# What One Face of an NlpC/P60 Protein Asks of a Small Binder

Let us begin with the surface itself. The target is an NlpC/P60 family protein from Phascolarctobacterium, and the chain shown may be only one domain of it. The binder, a 93-residue minibinder, covers a patch with two characters. Its middle is greasy, built around a phenylalanine on a short helix and the nonpolar residues of nearby strands. Its rim is polar and carries several positive charges.

Every structure and every effect on binding described here is a sensible guess from a computer model; none of it was measured in a laboratory.

Target sequence: MEKQDLKKFVGLPYKFLGVDYNGVDCIGLCQLFYHEHGINLEWRDGRPIAKDWYVHEPYRLARFMHKYFTRVKNVDDMQYGDIVLYEINGEGHTGVYVGEHKVLTILQQFQRSMIVRLRQNNLFFKSGYRKKVTA

Starting binder sequence: MKKYKKASKISKKEFEKIEKKIEKYYQKAIENDYENAEAVYEALIYLIKQAINPEKYGKTKKSLKNQFKLMLELGGDDFEELIKELLKVVDKM

Predicted complex (target, then binder):
Amino acid sequence: MEKQDLKKFVGLPYKFLGVDYNGVDCIGLCQLFYHEHGINLEWRDGRPIAKDWYVHEPYRLARFMHKYFTRVKNVDDMQYGDIVLYEINGEGHTGVYVGEHKVLTILQQFQRSMIVRLRQNNLFFKSGYRKKVTA
Amino acid sequence: MKKYKKASKISKKEFEKIEKKIEKYYQKAIENDYENAEAVYEALIYLIKQAINPEKYGKTKKSLKNQFKLMLELGGDDFEELIKELLKVVDKM
Repeated sequence: MEKQDLKKFVGLPYKFLGVDYNGVDCIGLCQLFYHEHGINLEWRDGRPIAKDWYVHEPYRLARFMHKYFTRVKNVDDMQYGDIVLYEINGEGHTGVYVGEHKVLTILQQFQRSMIVRLRQNNLFFKSGYRKKVTA
Repeated sequence: MKKYKKASKISKKEFEKIEKKIEKYYQKAIENDYENAEAVYEALIYLIKQAINPEKYGKTKKSLKNQFKLMLELGGDDFEELIKELLKVVDKM
């Protein structure tokens, strides 16, 4: 995946199920990023997505990642464009690894996308995911 | 016991003063080419609006403090001193 100027991805407003520059959620930000790099990342499986899907469908994201991505266990092996699963206060979040231990992410409580630095104390790396090269 | 309930609100004048201070730090962050300058600016404005009337937004003092503490970790060096000041304001609520 070829690196791009990231300014267009920073400061985007939060919108549930949003996937464009008018608003994104954490998965939608990843989809927008991949789209801008020429990769269609279809998260939907034809089923409705409720606002509380994290509570009632906790495995939905994991099945998607397992199907289309290979796990990256060590943060030191992360590459530009890999998906990061991390934790804040026991809650899981996603973002895009953009190099130099930085993650492009969006947190609902802040309402804007940001590039944040992975740290041991407050942003806990849980797993990385690399897009499978499929024909 | 009634004395405690009236001491804790951020006035509209205090909000305007905080807003101007956020703008100053934003301008410095822009001058330093900090990639999150606009995002942190907007996030801080959003957090302060909630701090004015936490019940309207379904927030507690504790939840707001935790959000400002997280912003202190994520908001970058250019905003560090400002966020520390805002935490003190929230502590006095």

In the starting design, three binder segments met the target. A loop placed Glu35 against the target's Lys102 and Asn36 against Met114 and Ile115. Helix 2 followed, with Glu42 on Arg112, Tyr46 on Gln111, and Ala43 and Leu47 on Phe110. Helix 3 supplied Gln67, Leu70, Met71, Glu73 and Leu74. Each design below changed one or two residues of the running best, which at first was this starting design.

## 1. E42A/A43Q

The first design changed two neighbors on helix 2. Glu42 had packed against the target's Arg112, and Ala43 had sat on Phe110.

If E42A/A43Q was applied to the binder, binding was predicted to go down sharply. The model no longer placed either new residue reliably on the target. Losing the negative charge beside Arg112 may have hurt, but the larger Gln43 changed at the same time, so the blame cannot be divided. The running best stayed as it was.

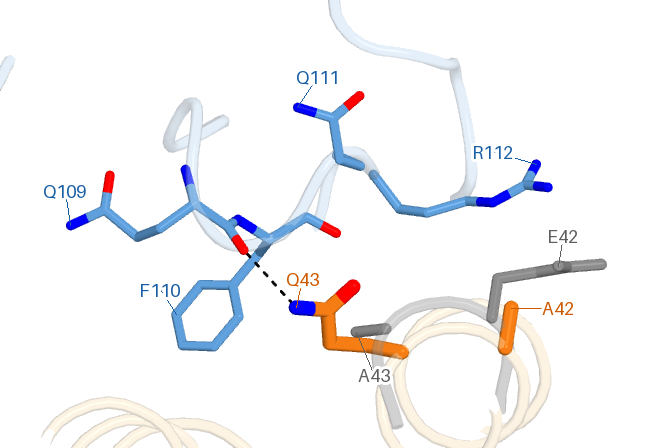
Close-up of E42A and A43Q, with the old side chains in gray, the new ones in orange, and the target's Gln109, Phe110, Gln111 and Arg112 in blue. These views use one predicted model apiece and draw its polar contacts as dashes; the description keeps to bonds found in a majority of the models.

## 2. E73A

The next mutation was on helix 3, where Glu73 had formed a hydrogen bond to the target's Asn122.

Taken alone, the E73A variant was predicted to bind the target less tightly than the running best. Ala73 settled against Asn121 and made a hydrogen bond to it through its own backbone. Elsewhere, Leu70 gained contact with Gln109, while Glu35 lost its packing on Ile115. The likely reason is that alanine has no polar side chain to replace the lost bond to Asn122. The mutation was dropped.

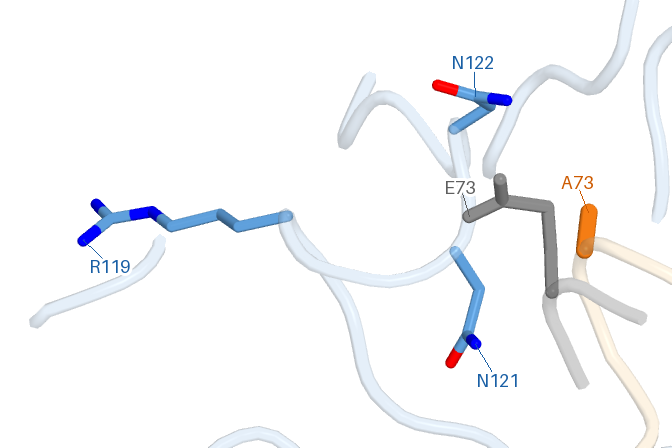
Close-up of E73A, with the target's Arg119, Asn121 and Asn122.

## 3. A39D/E42Q

This design returned to helix 2. Ala39 had made only slight contact with the target's Val10, Gly11, Arg112, Ser113 and Met114. Glu42 had packed on Arg112.

Relative to the running best, A39D/E42Q made the binder a much poorer one by prediction. Neither new side chain could be placed with confidence. Glutamine is close to glutamate in size but has no charge, which may matter beside an arginine. Asp39 arrived in the same design, though, and its share is unknown. The running best did not change.

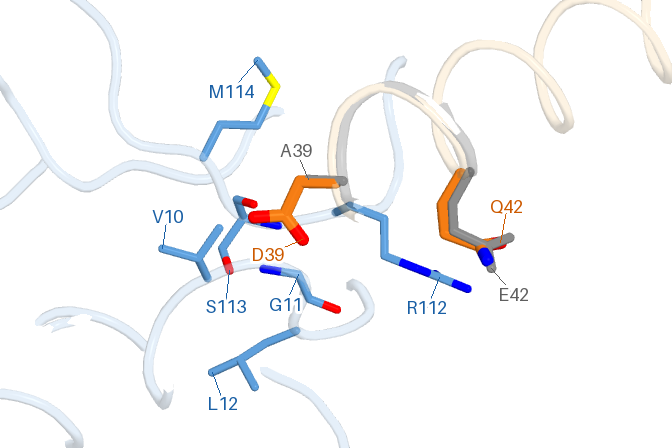
Close-up of A39D and E42Q, the variant laid onto the earlier design's pose, with the target's Val10, Gly11, Leu12, Arg112, Ser113 and Met114.

## 4. A43W

Here a single mutation put the largest natural side chain where one of the smallest had been. Ala43, on helix 2, had packed directly on the target's Phe110.

For the A43W variant, the predicted binding affinity declined. Trp43 had no dependable position in the model. Tryptophan can stack well on another aromatic ring, but it needs space, and there was probably too little between this helix and Phe110. Ala43 was kept.

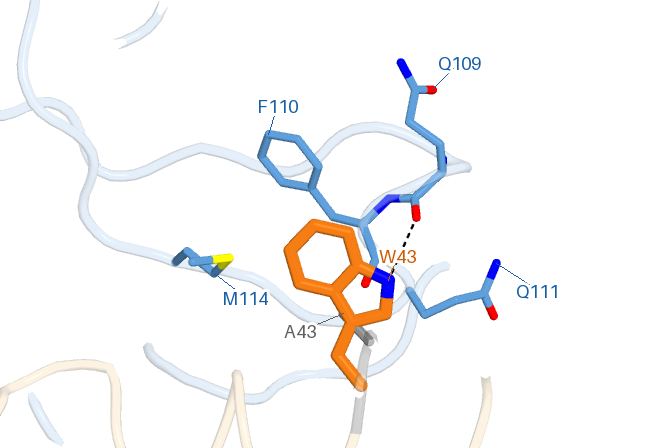
Close-up of A43W, with the target's Gln109, Phe110, Gln111 and Met114.

## 5. A43M

The same position was tried with methionine, which is nonpolar, flexible and slimmer than tryptophan. The residue being replaced was again Ala43, resting on the target's Phe110.

Versus the running best, the A43M variant was probably much the weaker binder, according to the model. Met43 could not be placed reliably either. Being nonpolar was evidently not enough, and size again seems the simplest explanation. Ala43 remained in the running best.

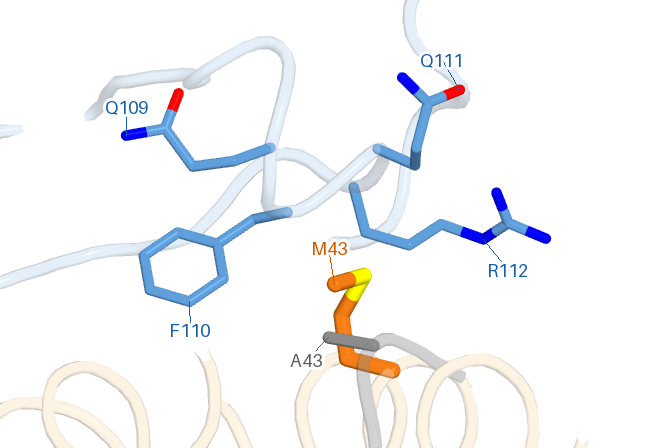
Close-up of A43M, with the target's Gln109, Phe110, Gln111 and Arg112.

## 6. Y46T/E73W

This design touched two helices. Tyr46, on helix 2, had packed on the target's Gln111. Glu73, on helix 3, had made its hydrogen bond to Asn122.

If Y46T/E73W was applied, binding was predicted to go down by a large margin. Neither replacement had a trustworthy place at the interface. Threonine is much smaller than tyrosine and may have left Gln111 poorly covered, but the bulky Trp73 could equally be responsible. The design was set aside.

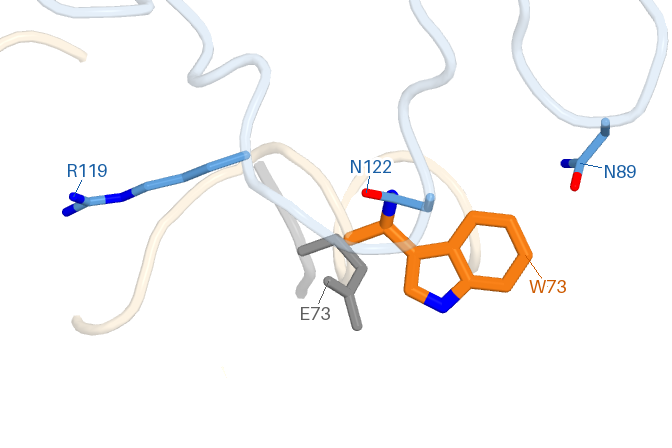
Close-up of E73W, with the target's Asn89, Arg119 and Asn122.

## 7. E35F/L47V

In the loop, Glu35 had formed a salt bridge with the target's Lys102 and packed on Ile115. On helix 2, Leu47 had packed on Phe110. This design replaced the first with an aromatic residue and the second with a slightly smaller nonpolar one.

Taken together, the E35F/L47V mutations were predicted to leave the target bound about as tightly as before. Phe35 gave up the salt bridge and lay against Leu6, Lys7, Val10 and Ile115, while Val47 stayed on Phe110. Farther along the binder, Gly75 paired backbone to backbone with Arg117, and Asp77 and Glu80 formed salt bridges with Arg117 and Arg119. The new nonpolar contacts may have made up for the lost charge pair. With no clear gain, the design was not carried forward.

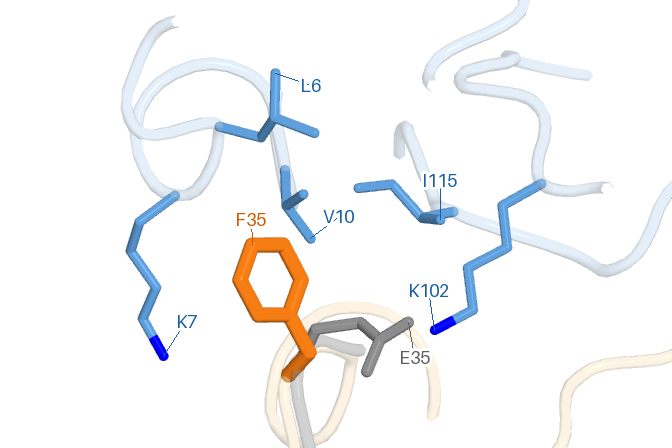
Close-up of E35F, with the target's Leu6, Lys7, Val10, Lys102 and Ile115.

## 8. N36G

Asn36 sat in the loop just before helix 2. It had packed on the target's Met114 and Ile115, and its side chain had hydrogen-bonded to the backbone of Ile115. Glycine removed that side chain altogether.

Relative to the running best, N36G made the binder a far poorer one in the model's estimate. Gly36 had no reliable position on the target. Without a side chain, glycine could not make the bond to Ile115, and that is the probable reason. Asn36 was retained.

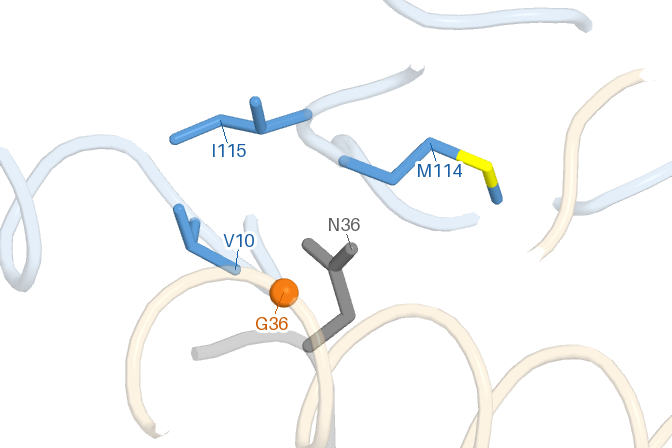
Close-up of N36G, with the target's Val10, Met114 and Ile115.

## 9. I22A/G75V

Neither residue in this design had been in steady contact with the target. Ile22 was on helix 1, and Gly75 was on helix 3, one step beyond Leu74.

For the I22A/G75V variant, the predicted binding affinity improved. Ala22 still made no steady contact, but Val75 packed on the target's Met114 and Val116. Val40 also came to rest on Met114, and Asp77 formed a salt bridge with Arg117. A nonpolar side chain suits that greasy strand, so the contacts point toward Val75, although no design separated the two mutations. Both were carried forward, and this became the running best.

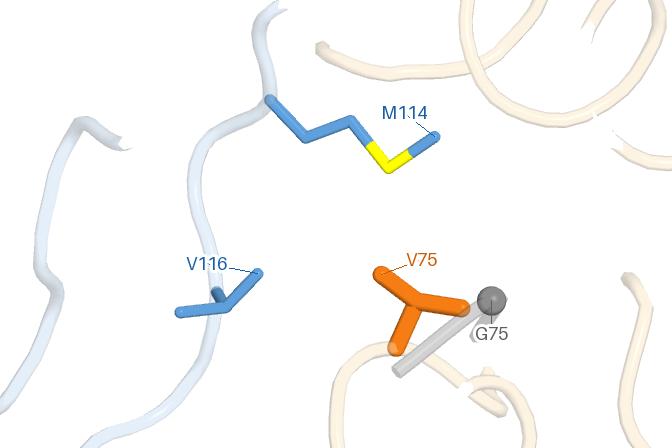
Close-up of G75V, with the target's Met114 and Val116.

## 10. V40I/E73Q

In the new running best, Val40 on helix 2 packed on the target's Met114, and Glu73 on helix 3 packed on Asn122. This design lengthened the first side chain by one carbon and removed the charge from the second.

Versus the running best, the V40I/E73Q variant was probably the weaker binder, again by prediction. Ile40 made only a faint contact with Met114. Gln73 moved against Phe124, with a hydrogen bond from its backbone to Arg119. The salt bridge from Glu35 to Lys102 was lost, as was Asn36's contact with Met114 and Leu74's with Leu123. So many contacts shifted at once that no single cause stands out. Neither mutation was kept.

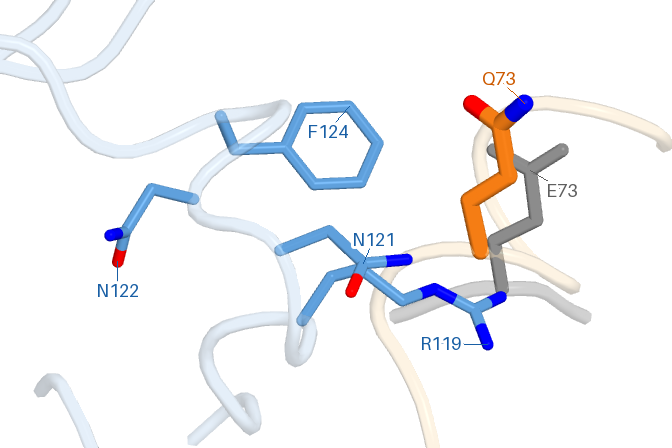
Close-up of E73Q, with the target's Arg119, Asn121, Asn122 and Phe124.

## 11. L47W

Leu47, on helix 2, packed on the target's Phe110. Here it became tryptophan.

If L47W was applied to the binder, binding was predicted to go down severely. Trp47 moved to Gln109, packing on it and hydrogen-bonding to its backbone, and the contact with Phe110 was gone. Glu73 also lost its contact with Asn122. Tryptophan was probably too large for the space leucine had filled. Leu47 stayed.

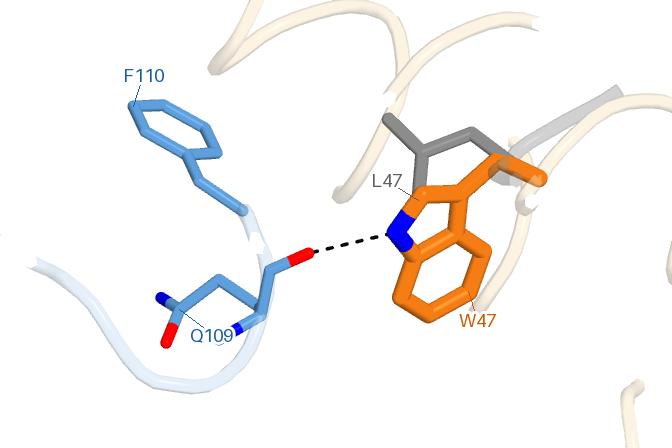
Close-up of L47W, with the target's Gln109 and Phe110.

## 12. L74E

Leu74, on helix 3, packed on the target's Val116 and Leu123, and its backbone paired with that of Arg117. The mutation put a negative charge there.

Taken alone, the L74E variant was predicted to bind the target far less tightly than the running best. Glu74 found a hydrogen bond to Asn122 and touched Leu123, but it no longer packed on Val116, and the backbone pairing was lost. A charged side chain is a poor match for a nonpolar surface, which probably outweighed the new bond. The running best was unchanged.

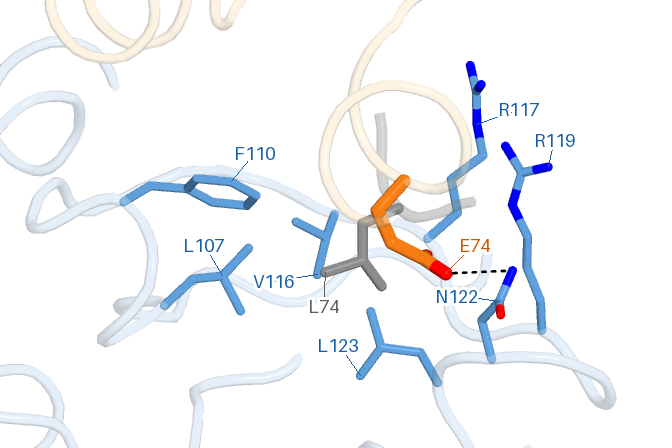
Close-up of L74E, with the target's Leu107, Phe110, Val116, Arg117, Arg119, Asn122 and Leu123.

## 13. Q67N

Gln67, near the start of the helix 3 contacts, packed on the target's Gln109. Asparagine carries the same polar group on a side chain one carbon shorter.

Relative to the running best, Q67N made the binder a better one, as the model saw it. Asn67 packed on Gln109 just as its predecessor had, and no other contact was seen to change. The contacts therefore do not explain the gain. The mutation was carried forward, and the design became the running best.

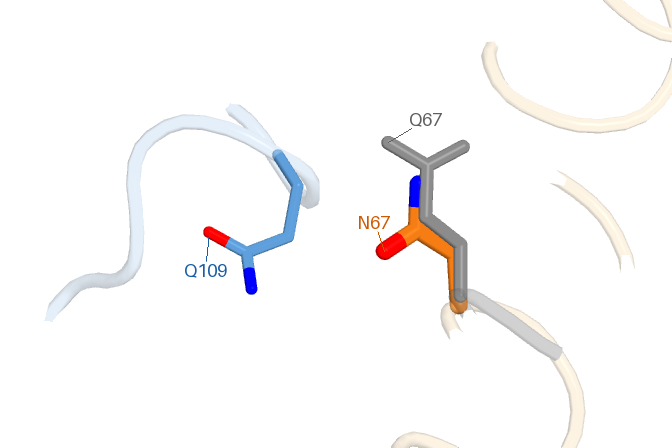
Close-up of Q67N, with the target's Gln109.

## 14. L47Q

Position 47 came up again, with Leu47 still packed on the target's Phe110. This time the replacement was polar and similar in length.

For the L47Q variant, the predicted binding affinity declined. Gln47 kept only a weak touch on Gln109 and Phe110, while Ala39 gained contact with Met114. A polar side chain probably gives up too much against an aromatic ring. Leu47 was kept.

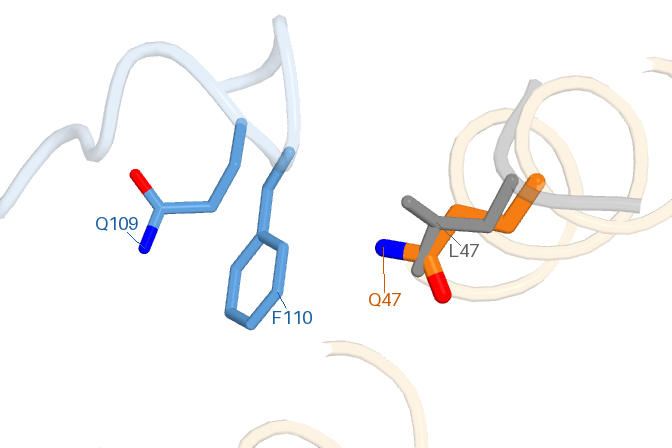
Close-up of L47Q, with the target's Gln109 and Phe110.

## 15. L70K

Leu70, on helix 3, packed on the target's Ile88 and Phe110. Lysine is longer and positively charged.

Versus the running best, the L70K variant was probably the weaker binder, on the model's evidence. Lys70 stayed on Ile88 and formed a salt bridge with the target's Glu91, but it left Phe110. Leu74 shifted onto Ile88 and Phe110 and lost its backbone pairing with Arg117. The new salt bridge apparently did not repay the loss of a nonpolar side chain here. The mutation was dropped.

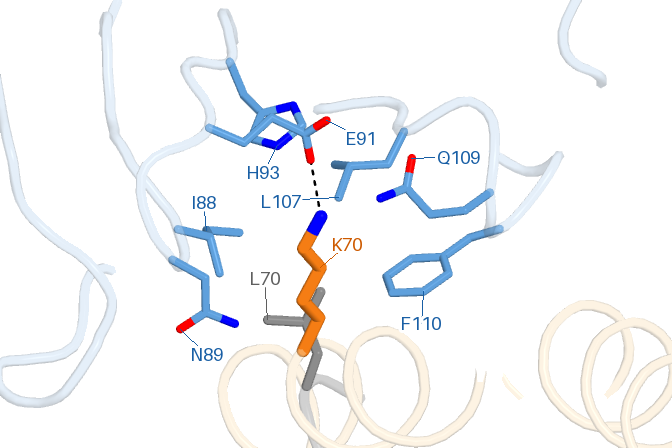
Close-up of L70K, with the target's Ile88, Asn89, Glu91, His93, Leu107, Gln109 and Phe110.

## 16. N36S/E42I

Asn36 packed on the target's Met114 and Ile115, with its side chain bonded to the backbone of Ile115. Glu42 by now both packed on Arg112 and formed a salt bridge with it. This design replaced both.

If N36S/E42I was applied, binding was predicted to go down. Ser36 kept the hydrogen bond and the contact with Met114 but no longer packed on Ile115. Ile42 still lay on Arg112, without the salt bridge. Isoleucine cannot pair with a positive charge, which may be the larger loss, though the two changes were never separated. The running best held.

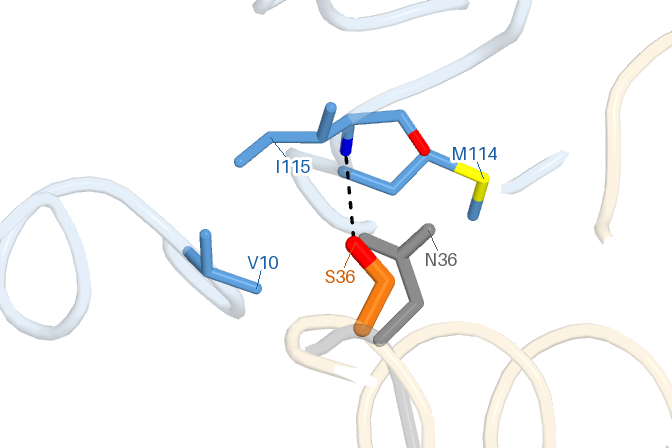
Close-up of N36S, with the target's Val10, Met114 and Ile115.

## 17. L70I/V75K

Leu70 packed on the target's Ile88 and Phe110, and Val75 packed on Val116. The first mutation altered only the shape of the side chain; the second introduced a positive charge.

Taken together, L70I/V75K was predicted to bind the target far less tightly than the running best. Ile70 kept both contacts, but Lys75 had no steady contact at all. Leu74 moved onto Ile88 and Phe110, losing its backbone pairing with Arg117, and Asp77 lost its salt bridge to the same arginine. Lysine suits neither a nonpolar strand nor a neighboring positive charge, so it is the likelier culprit, but this was not tested alone. Neither mutation was kept.

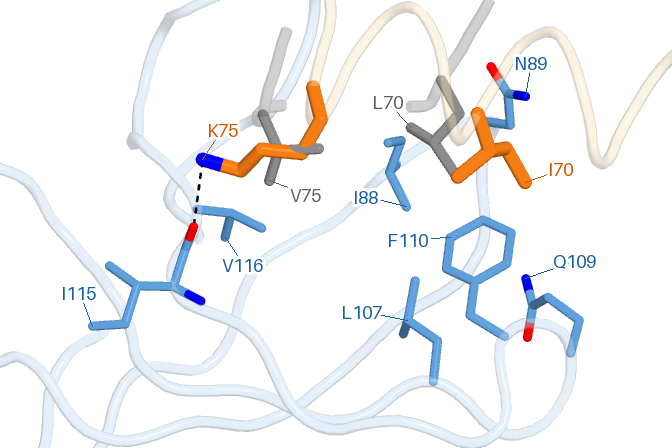
Close-up of L70I and V75K, with the target's Ile88, Asn89, Leu107, Gln109, Phe110, Ile115 and Val116.

## 18. A43W/M71Y

Ala43 on helix 2 and Met71 on helix 3 both packed on the target's Phe110. This design made both aromatic.

Relative to the running best, A43W/M71Y made the binder a much poorer one, by the model's reckoning. Neither aromatic residue had a dependable position. Crowding around Phe110 is a reasonable guess, in line with the earlier result for A43W alone, but what Tyr71 contributed is unknown. Ala43 and Met71 both stayed.

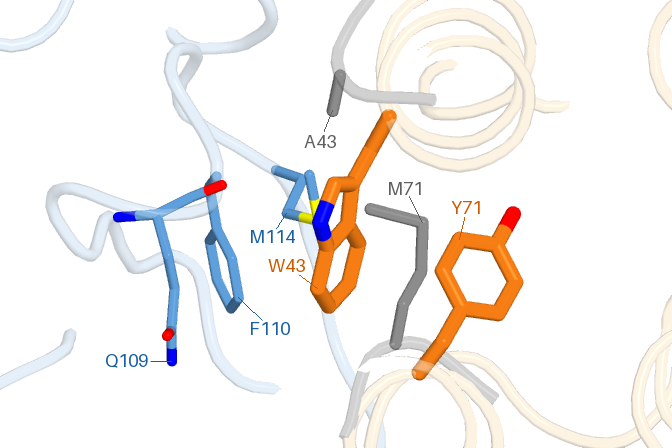
Close-up of A43W and M71Y, with the target's Gln109, Phe110 and Met114.

## 19. L70Q

Leu70, still packed on the target's Ile88 and Phe110, was replaced by glutamine, which is similar in length but polar.

For the L70Q variant, the predicted binding affinity declined. Gln70 kept its contact with Ile88 and gained a hydrogen bond to Gln109, but lost its packing on Phe110. As with lysine, a new polar contact seems not to have paid for the missing nonpolar one. Leu70 was retained.

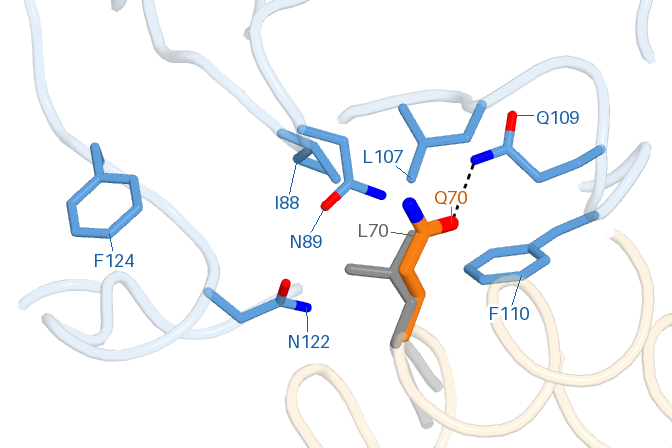
Close-up of L70Q, with the target's Ile88, Asn89, Leu107, Gln109, Phe110, Asn122 and Phe124.

## The best design

The overall best was the design that reached the running best with Q67N. It differs from the starting binder by I22A, G75V and Q67N, and it was predicted to bind far better than that starting point.

Final binder sequence: MKKYKKASKISKKEFEKIEKKAEKYYQKAIENDYENAEAVYEALIYLIKQAINPEKYGKTKKSLKNNFKLMLELVGDDFEELIKELLKVVDKM

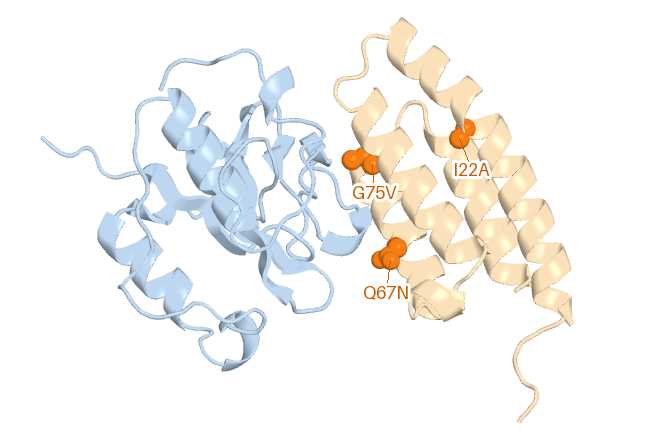
The whole final complex, with the target in pale blue, the binder in pale orange, and the side chains that differ from the start shown as orange spheres.

## What this target wants from a binder

The predictions favor a nonpolar center built around the target's Phe110. Leucine did best at binder positions 70 and 74: lysine and glutamine weakened position 70, and glutamate badly weakened 74. Isoleucine at 70 kept the contacts but was tried only alongside V75K. Position 47 favors a medium-sized nonpolar side chain. Valine appeared there in a design that held steady, while glutamine was worse and tryptophan much worse. Position 43 favors alanine, since glutamine, methionine and tryptophan all came with losses. Met71 is best left alone for now, as its one replacement was tested only in a pair.

Around that center, the predictions favor specific polar partners. Asn36 should keep a side chain that can bond to the backbone of the target's Ile115. Glycine failed badly there, and serine, which kept the bond, was tested only beside E42I. An acidic residue at 42 suits Arg112: alanine, glutamine and isoleucine all sat in weaker designs, though always with a second mutation. Glu73 also looks worth keeping, most directly because alanine alone was worse. Position 35 seems more tolerant, since phenylalanine replaced glutamate without clear loss in a paired design.

Two positions offered room for gain. Valine at 75 places a nonpolar side chain on the strand at Val116 and accompanied an improvement, though I22A came with it. Asparagine at 67 was favored over glutamine for reasons the contacts do not show.

What to avoid, then, is bulk against Phe110 from helix 2, polar or charged side chains at the nonpolar center, and the loss of the acidic partner facing Arg112. A new hydrogen bond or salt bridge was not, in these predictions, a fair trade for a lost nonpolar contact at positions 70 and 74.